Substitutions in a nanobody designed against a Flavobacteriaceae acyl carrier protein

The target, an acyl carrier protein from Flavobacteriaceae: MPEKNIQEIIQASFTKILGHDDFELKNETTAKDIDGWDSITHMMIINDIEEKLGIKFKLMDLMGLKNIEDLNHIISSKLG

The starting binder, a nanobody (VHH) of 112 residues: EVQLVESGGGLVQAGGSLRLSCVASGITIEGDLLAWYRQPPGNERDWVATIDDEGTAYADSVKGRFTVSRDNAKNTLYLQMNSLEPEDTATYYCWDMQRNIWGQGTLVTVSS

Backbone model:
């Protein structure tokens, strides 16, 4: 899957779960940068990405996830 | 029907222990990403612990005192809570994070 298409899917998952699009997903973006992104919505976003991309995140993946750069790296590794 | 049902909450003195259970029906929790959250009175739900088939993770505030585990044969998630403090007072919820299904909660009250 092309990287642009993956980024669009990630953006759509955030927008869907958070209910707004008032954010920018830069590599350094973290939960504190986006209204409504907390530990619960975090996992709802992850689940939505899993469904759209057909991948499955493991606990170890999530423990290392601090920002959007980390998310992109994990997704790339799972799509391989 | 699909549900998660917590039990094992109650009143306990500081320094005491409780074991919470979360029994799943209508789904099989084996292989799922499962969590415990807690909601202190008048506050939002806070993450406590997470488990999957490869490992566990804990909030800093409970490390060394709480242990999450599961019994796939009983379709049950557990939370062993030791060295309880008044700050641990909350309603505890289990969450099947993979399916986005919550239990109704069980109240834990820790008195000093």
């Amino acid at each position: 899957m092309p990287e642009k298409n993956i980024q669009e899917i990630i953006q759509a998952s955030f927008t869907k779960i958070l209910g707004h699009d008032d954010f920018e997903l830069k590599n350094e973006t973290t939960a504190k940068d986006i209204d409504g992104w907390d530990s619960i919505t975090h996992m709802m976003i992850i689940n939505d990405i899993e469904e759209k991309l057909g991948i499955k995140f493991k606990l170890m993946d999530l423990m290392g996830l601090k920002n959007i750069e980390d998310l992109n790296h994990i997704i790339s590794s799972k799509l391989g | 029907e699909v549900q998660l049902v917590e039990s094992g909450g109650g009143l306990v003195q500081a320094g005491g222990s409780l074991r919470l259970s979360c029994v799943a029906s209508g789904i099989t929790i084996e292989g799922d990403l499962l969590a415990w959250y807690r909601q202190p009175p008048g506050n939002e739900r806070d993450w406590v612990a997470t488990i999957d088939d490869e490992g566990t993770a804990y909030a800093d505030s409970v490390k060394g005192r709480f242990t999450v585990s599961r019994d796939n044969a009983k379709n049950t998630l557990y939370l062993q809570m030791n060295s309880l403090e008044p700050e641990d007072t909350a309603t505890y919820y289990c969450w099947d994070m993979q399916r986005n299904i919550w239990g109704q909660g069980t109240l834990v009250t820790v008195s000093s």

The site is mostly helical, with the target's hydrophobic I40, M43, M44, L59 and M63 accompanied by its polar S39 and N47 and charged E50, K56 and K58. At the start, the binder's CDR1 and CDR2 gather around target L59, CDR3 lies along the helix from target I40 to E50, and framework residues cover target S39 and I40. Residues are numbered sequentially along each chain, not by an antibody scheme.

Every structure and binding effect described here is computed rather than measured. Each variant is built on the baseline, the best design so far, and compared with it.

1. Q: Binder N100, in CDR3, only grazes target M44. What does N100->Y do?

A: The variant ranks lower than the starting design, which remains the baseline. The modelled complex is too uncertain to show where the tyrosine goes, so its contacts cannot explain the result.

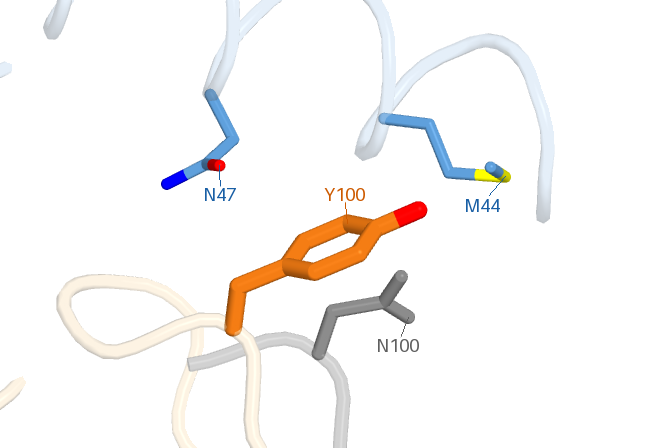
N100->Y beside target M44 and N47, with the old side chain in gray, the new one in orange and target residues in blue. Each close-up shows one of several predicted models, with close polar atoms joined by dashes; some don't hold up in repeat predictions, and the text doesn't count them.

2. Q: Binder M97, in CDR3, rests against target M43 and makes a backbone hydrogen bond to target N47. How does M97->I fare?

A: Predicted affinity rises, and I97 enters the baseline. Isoleucine keeps both contacts, although binder R45 loses touch with target I40. The branched side chain is less flexible than methionine and may supply similar hydrophobic packing with less freedom to lose on binding.

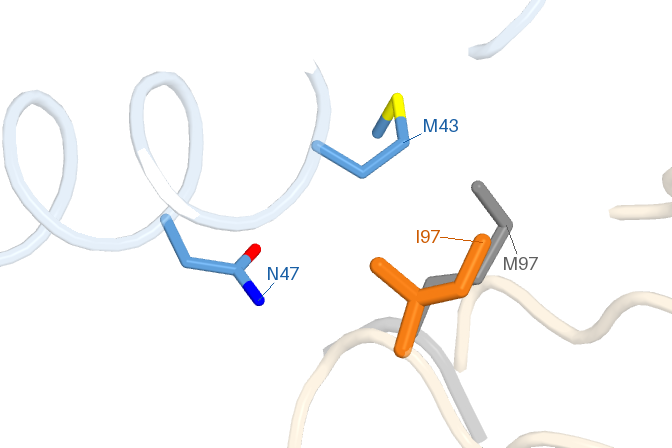
M97->I with target M43 and N47.

3. Q: Binder L33, in CDR1, lies against target L59. What follows from L33->S?

A: The substitution is predicted to be very harmful, and leucine stays. Serine makes no lasting contact with the target, and the salt bridge from binder D53 to target K58 also disappears. A short polar side chain probably cannot cover target L59 as leucine does.

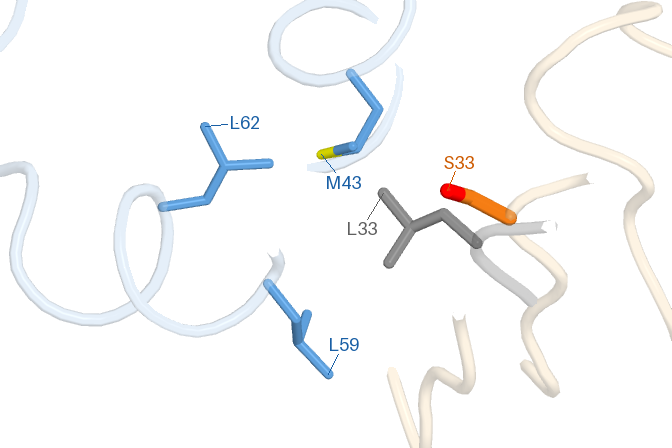
L33->S with target M43, L59 and L62.

4. Q: Binder I97, in CDR3, meets target M43 with its side chain and target N47 with its backbone. What is the effect of I97->G?

A: Predicted affinity falls sharply, so the baseline is unchanged. No reliable binding arrangement emerges. Glycine removes the side chain and loosens the backbone, and either change could unsettle CDR3 on the target helix.

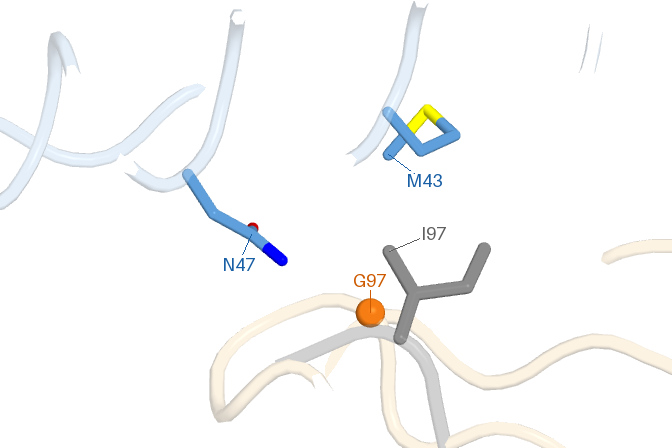
I97->G with target M43 and N47.

5. Q: With I97 in the baseline, binder N100 in CDR3 still just brushes target M44. How does N100->Y rank here?

A: It ranks far lower and is discarded. The tyrosine lies against target M44 and N47, hydrogen bonding to the backbone of M44 and to N47, and binder Q98 gains a backbone hydrogen bond to target N47. However, the hydrogen bonds from binder Y37 to the side chain of target S39 and from binder I97 to target N47 are lost. Making room for the ring may displace interactions worth more than those it adds.

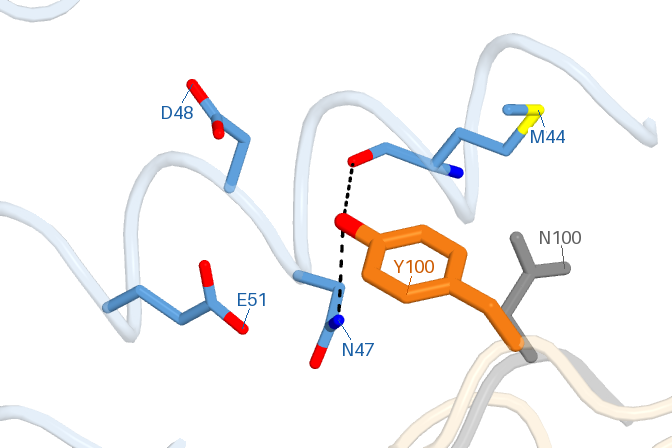
N100->Y with target M44, N47, D48 and E51.

6. Q: Binder W95, in CDR3, sits against target I40, M43 and M44. What happens with W95->D?

A: The variant is far inferior by the score, and tryptophan is retained. The binder can no longer be placed on the target with confidence. Replacing a broad aromatic ring with a small charged group likely leaves a gap and puts a carboxylate against a nonpolar patch that cannot replace the water around it.

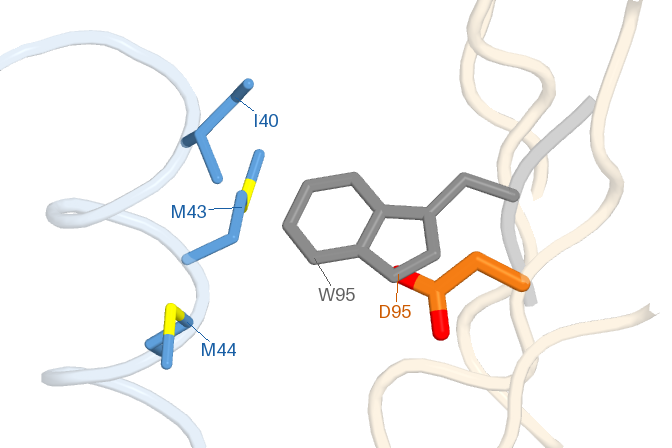
W95->D with target I40, M43 and M44.

7. Q: Binder G55, in CDR2, has only a marginal contact with target L59. What does G55->A do?

A: This variant is superior by the score and becomes the baseline. The alanine nestles against target L59 and M60, and binder E54 takes over from D53 as the salt bridge partner of target K58. The added methyl group plausibly extends the hydrophobic contact, though a small rearrangement of the loop may also contribute.

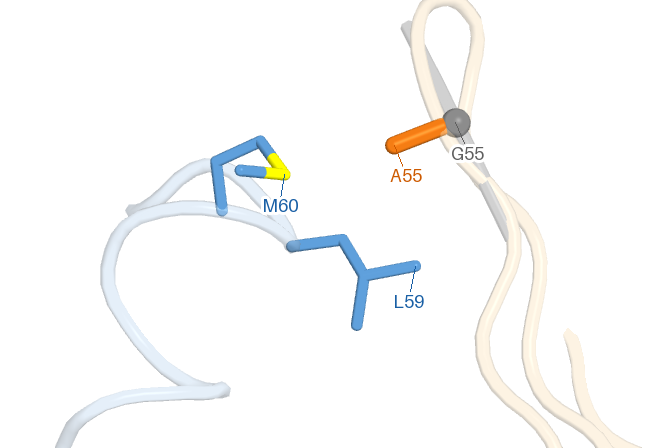
G55->A with target L59 and M60.

8. Q: Binder D52, in CDR2, touches target L59 and hydrogen bonds to its backbone. How does D52->P fare?

A: There is a large fall in predicted affinity, and aspartate stays. The modelled interface is too uncertain to read. Proline has no side-chain hydrogen bond acceptor and restricts the backbone, so it may both remove an anchor and distort CDR2.

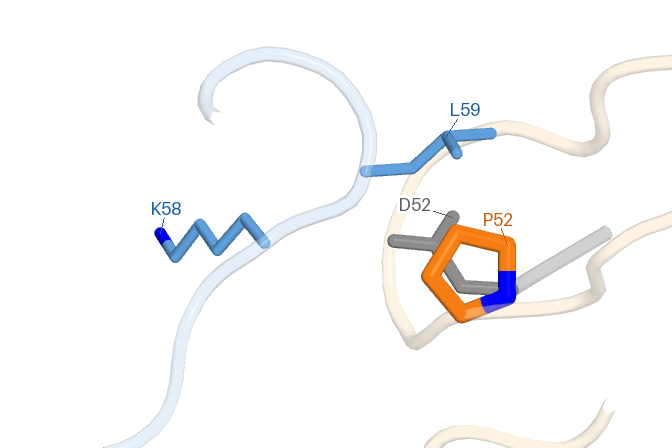
D52->P with target K58 and L59.

9. Q: Binder T56, in CDR2, skims target L59 and M63. What comes of T56->V?

A: The two designs rank about equally, so the baseline stands. Valine only brushes target L59, and binder Y37 loses its packing against target S39. Exchanging a hydroxyl for a methyl group probably matters little at a position so lightly engaged.

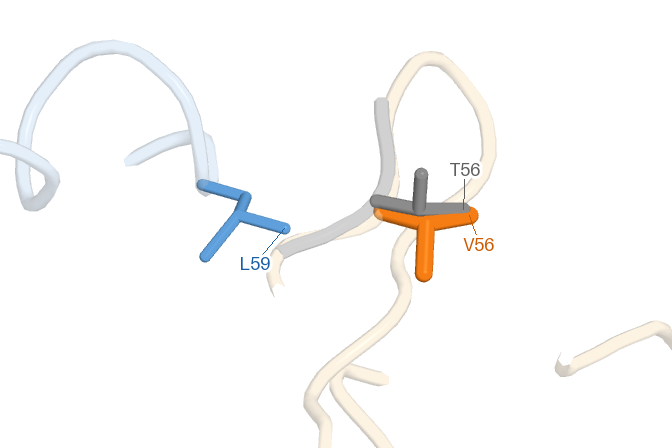
T56->V with target L59.

10. Q: Binder D52, in CDR2, holds the backbone of target L59 by a hydrogen bond and lies against that residue. What is the result of D52->E?

A: It is predicted to be harmful and is not kept. Glutamate preserves both contacts and adds packing and a salt bridge with target K58, which binder D53 now pairs with too. Meanwhile, binder E54 loses its packing and salt bridge with that lysine, and binder Y37 its packing against target S39. The extra methylene may force the loop into a less favorable arrangement, which suggests that length matters here even when charge is conserved.

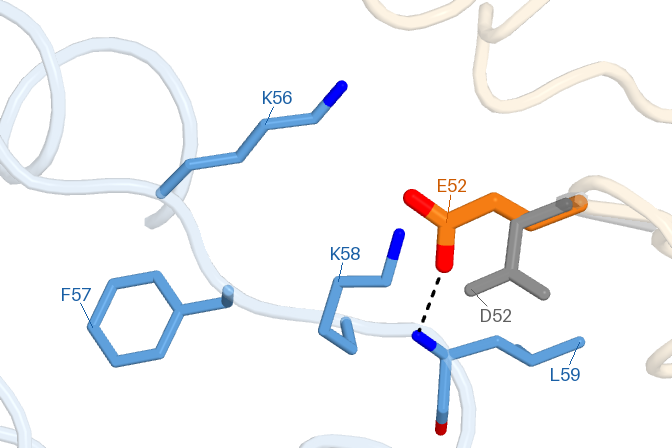
D52->E with target K56, F57, K58 and L59.

11. Q: With A55 in the baseline, binder I97 in CDR3 still contacts target M43 and N47. What does I97->G do in this setting?

A: Again it ranks far lower, and isoleucine stays. As before, no dependable model of the complex results. The improvement in CDR2 apparently cannot make up for the packing or stiffness lost from CDR3.

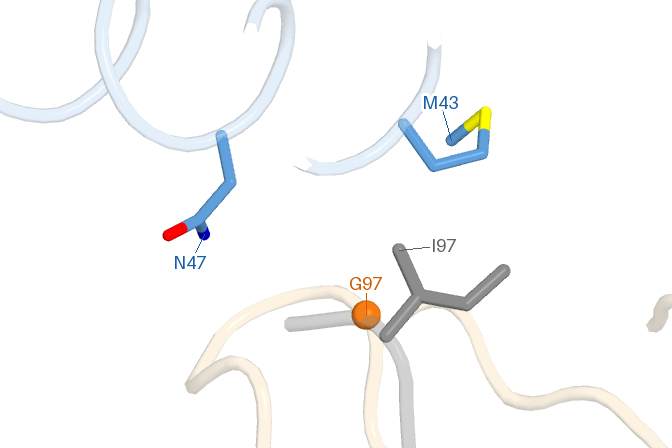
I97->G beside target M43 and N47.

12. Q: Binder L33, in CDR1, has target L59 as its packing partner. How does L33->M compare?

A: Predicted affinity is about the same, and leucine is retained. Methionine reaches target K58 and L62 as well as L59. Taken with the serine variant, this suggests that a sizable hydrophobic side chain is what counts, while methionine's flexibility may offset its wider reach.

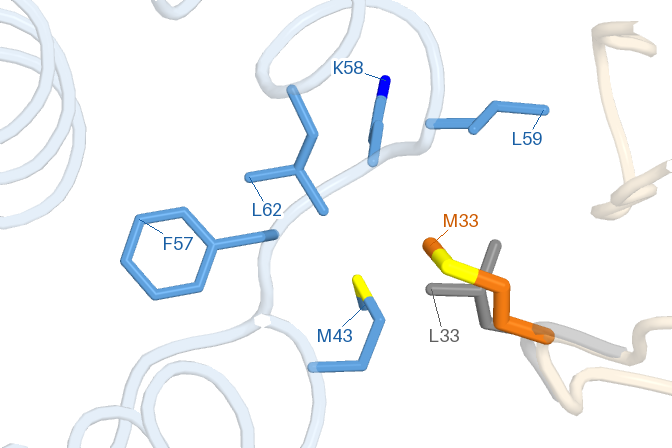
L33->M with target M43, F57, K58, L59 and L62.

13. Q: Binder A55, in CDR2, fits against target L59 and M60. What happens with A55->T?

A: The substitution is predicted to be harmless but brings no gain, so alanine stays. Threonine packs against target L59 and no longer against M60. The position seems to accept either small side chain, with no benefit from threonine's added bulk or hydroxyl.

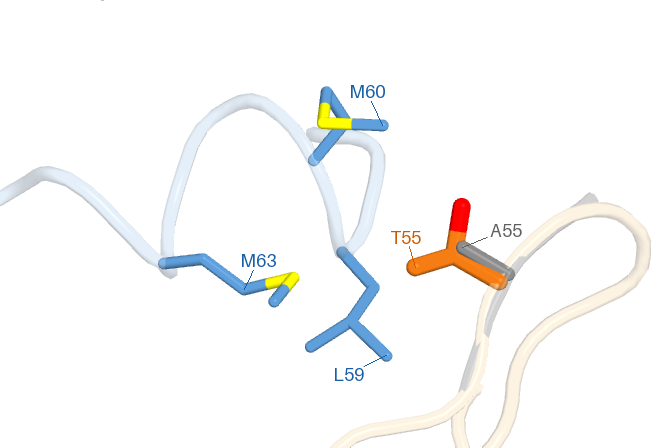
A55->T with target L59, M60 and M63.

14. Q: Binder I51, in CDR2, scarcely reaches target L59. What is the effect of I51->Y?

A: The variant is inferior by the score and is set aside. Tyrosine is just as weakly engaged with target L59, and binder Y37 stops packing against target S39. That same loss accompanies T56->V with no clear penalty, so the contacts do not explain this result well.

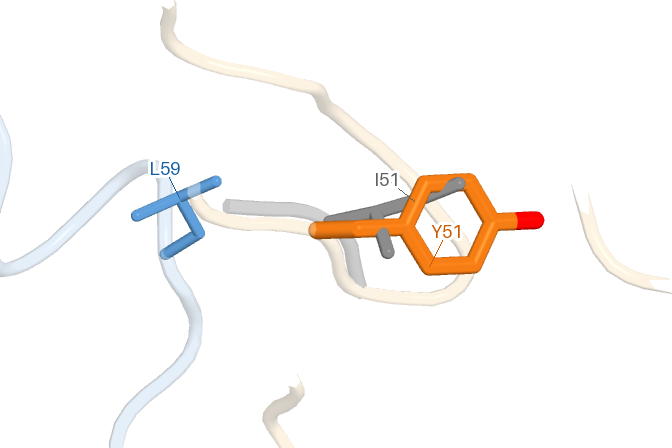
I51->Y with target L59.

15. Q: Binder Q98, in CDR3, hydrogen bonds to target E50. What follows from Q98->R?

A: The substitution is predicted to be helpful, and R98 joins the baseline. Arginine forms a salt bridge with target E50, lies along target E50 and K56, and hydrogen bonds to the backbone of target F57. Its positive charge and long reach likely suit this spot well enough to outweigh the loss of the backbone hydrogen bond from binder G31 to target K56.

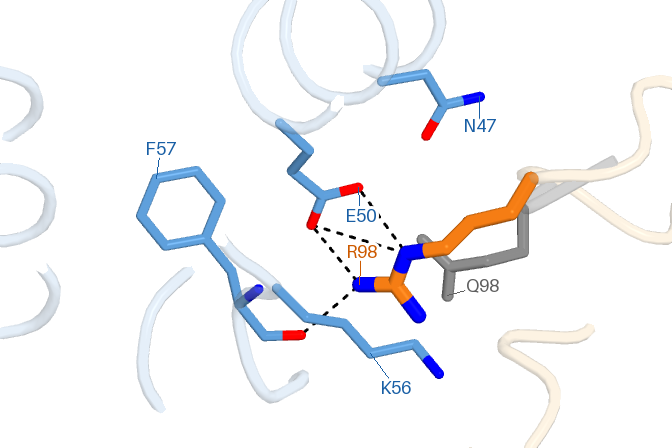
Q98->R with target N47, E50, K56 and F57.

16. Q: Binder E54, in CDR2, leans on target K58 and forms a salt bridge with it. How does E54->F rank?

A: It is roughly level with the baseline, which keeps glutamate. Phenylalanine still rests against target K58 but cannot form the salt bridge. Either that charge pair contributes little, or contact between the ring and the lysine compensates for it.

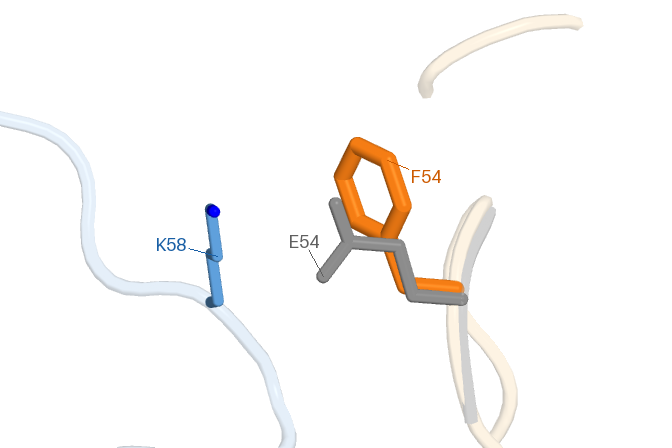
E54->F with target K58.

17. Q: Binder G31, in CDR1, now has no consistent contact with the target. What does G31->F do?

A: Predicted affinity hardly moves, and glycine stays. Phenylalanine finds no steady partner either, although binder D53 gains a salt bridge with target K58. The ring presumably lies outside the interface, where its hydrophobic surface adds nothing.

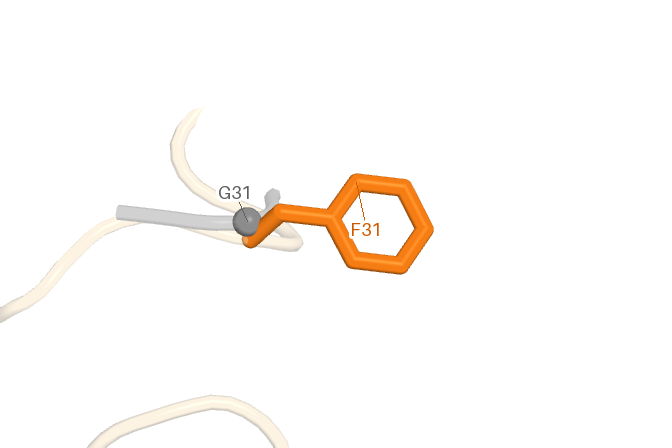
G31->F, with no target residue near enough to be drawn.

18. Q: With R98 in the baseline, binder I51 in CDR2 still makes only glancing contact with target L59. How does I51->Y fare here?

A: This time it ranks about the same, and the baseline is unchanged. Tyrosine again only grazes target L59, while binder L33 loses its packing on that residue. The contacts do not reveal why the earlier penalty is absent, but in neither setting does the larger side chain help.

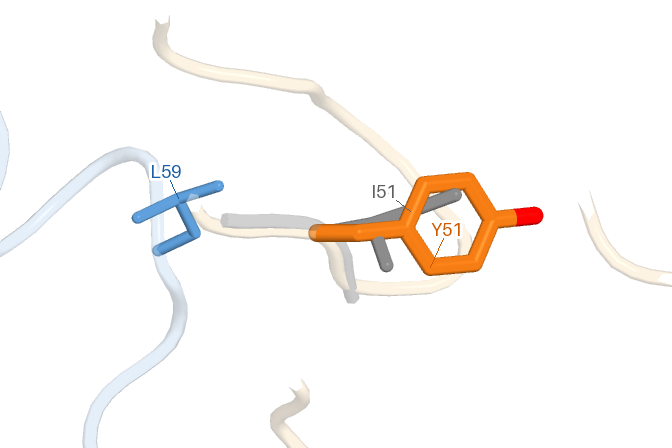
I51->Y beside target L59.

19. Q: Binder T56, in CDR2, lightly touches target L59 and M63. What comes of T56->I?

A: The variant is neither superior nor inferior by the score, so threonine stays. Isoleucine just skims target L59. Elsewhere, binder R45 regains contact with target I40 and binder D53 pairs with target K58, without a clear benefit. As with valine, the side chain seems too peripheral for added hydrophobicity to matter.

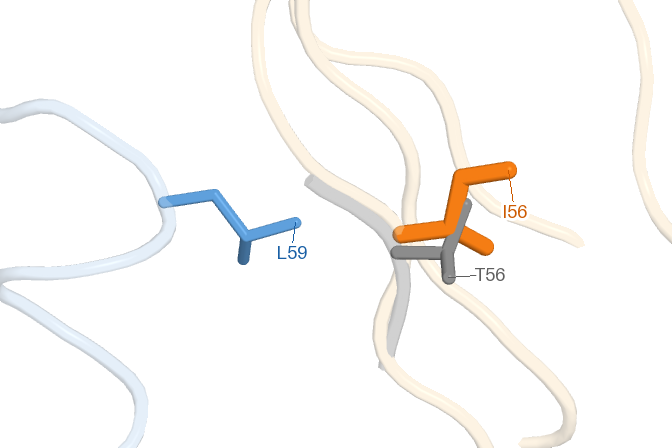
T56->I with target L59.

The best design overall carries M97->I + G55->A + Q98->R: EVQLVESGGGLVQAGGSLRLSCVASGITIEGDLLAWYRQPPGNERDWVATIDDEATAYADSVKGRFTVSRDNAKNTLYLQMNSLEPEDTATYYCWDIRRNIWGQGTLVTVSS

It ranks far higher than the starting design, and its interface is predicted with confidence. Each of its substitutions raises predicted affinity when added alone to the baseline of that moment.

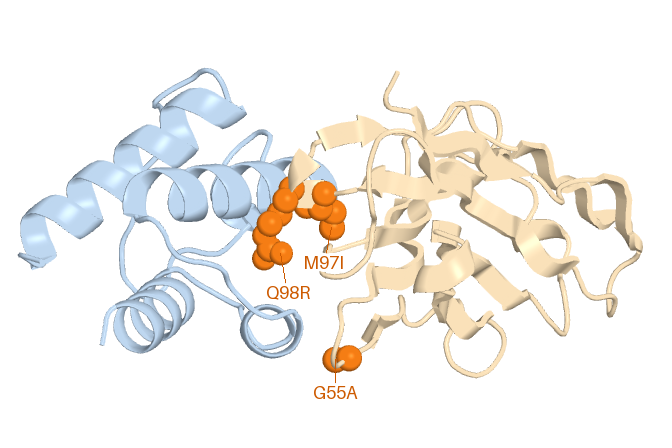
The whole final complex, with the target in pale blue, the binder in pale orange and the side chains that differ from the start as orange spheres.

The predictions favor a binder that covers two hydrophobic patches on this target. At target I40, M43 and M44, they favor the large aromatic W95 and a hydrophobic side chain at binder position 97, where isoleucine ranks above methionine and far above glycine. Binder Y37 and W102 also cover target I40, and Y37 hydrogen bonds to target S39, though neither position is tested by substitution. Around target L59, M60 and M63, the favored binder has leucine or methionine at 33 and a small side chain, alanine or threonine, at 55. In the final complex, binder A55 rests on target M60, while the untested binder T50 and A57 help enclose target L59.

Among polar contacts, the predictions favor aspartate at binder position 52, hydrogen bonded to the backbone of target L59, and arginine at binder position 98, reaching target E50 and the backbone of target F57. Salt bridges to target K58 come and go without tracking the outcome, and binder positions 31, 54 and 56 tolerate the substitutions tried without gaining from them.

The changes to avoid in the binder, by these predictions, are small or polar replacements for the hydrophobic side chains at 33, 95 and 97, proline or glutamate at 52, and tyrosine at 100. Tyrosine at 51 is neutral at best. Added contacts do not by themselves raise predicted affinity, so each has to be weighed against what it displaces elsewhere in the interface.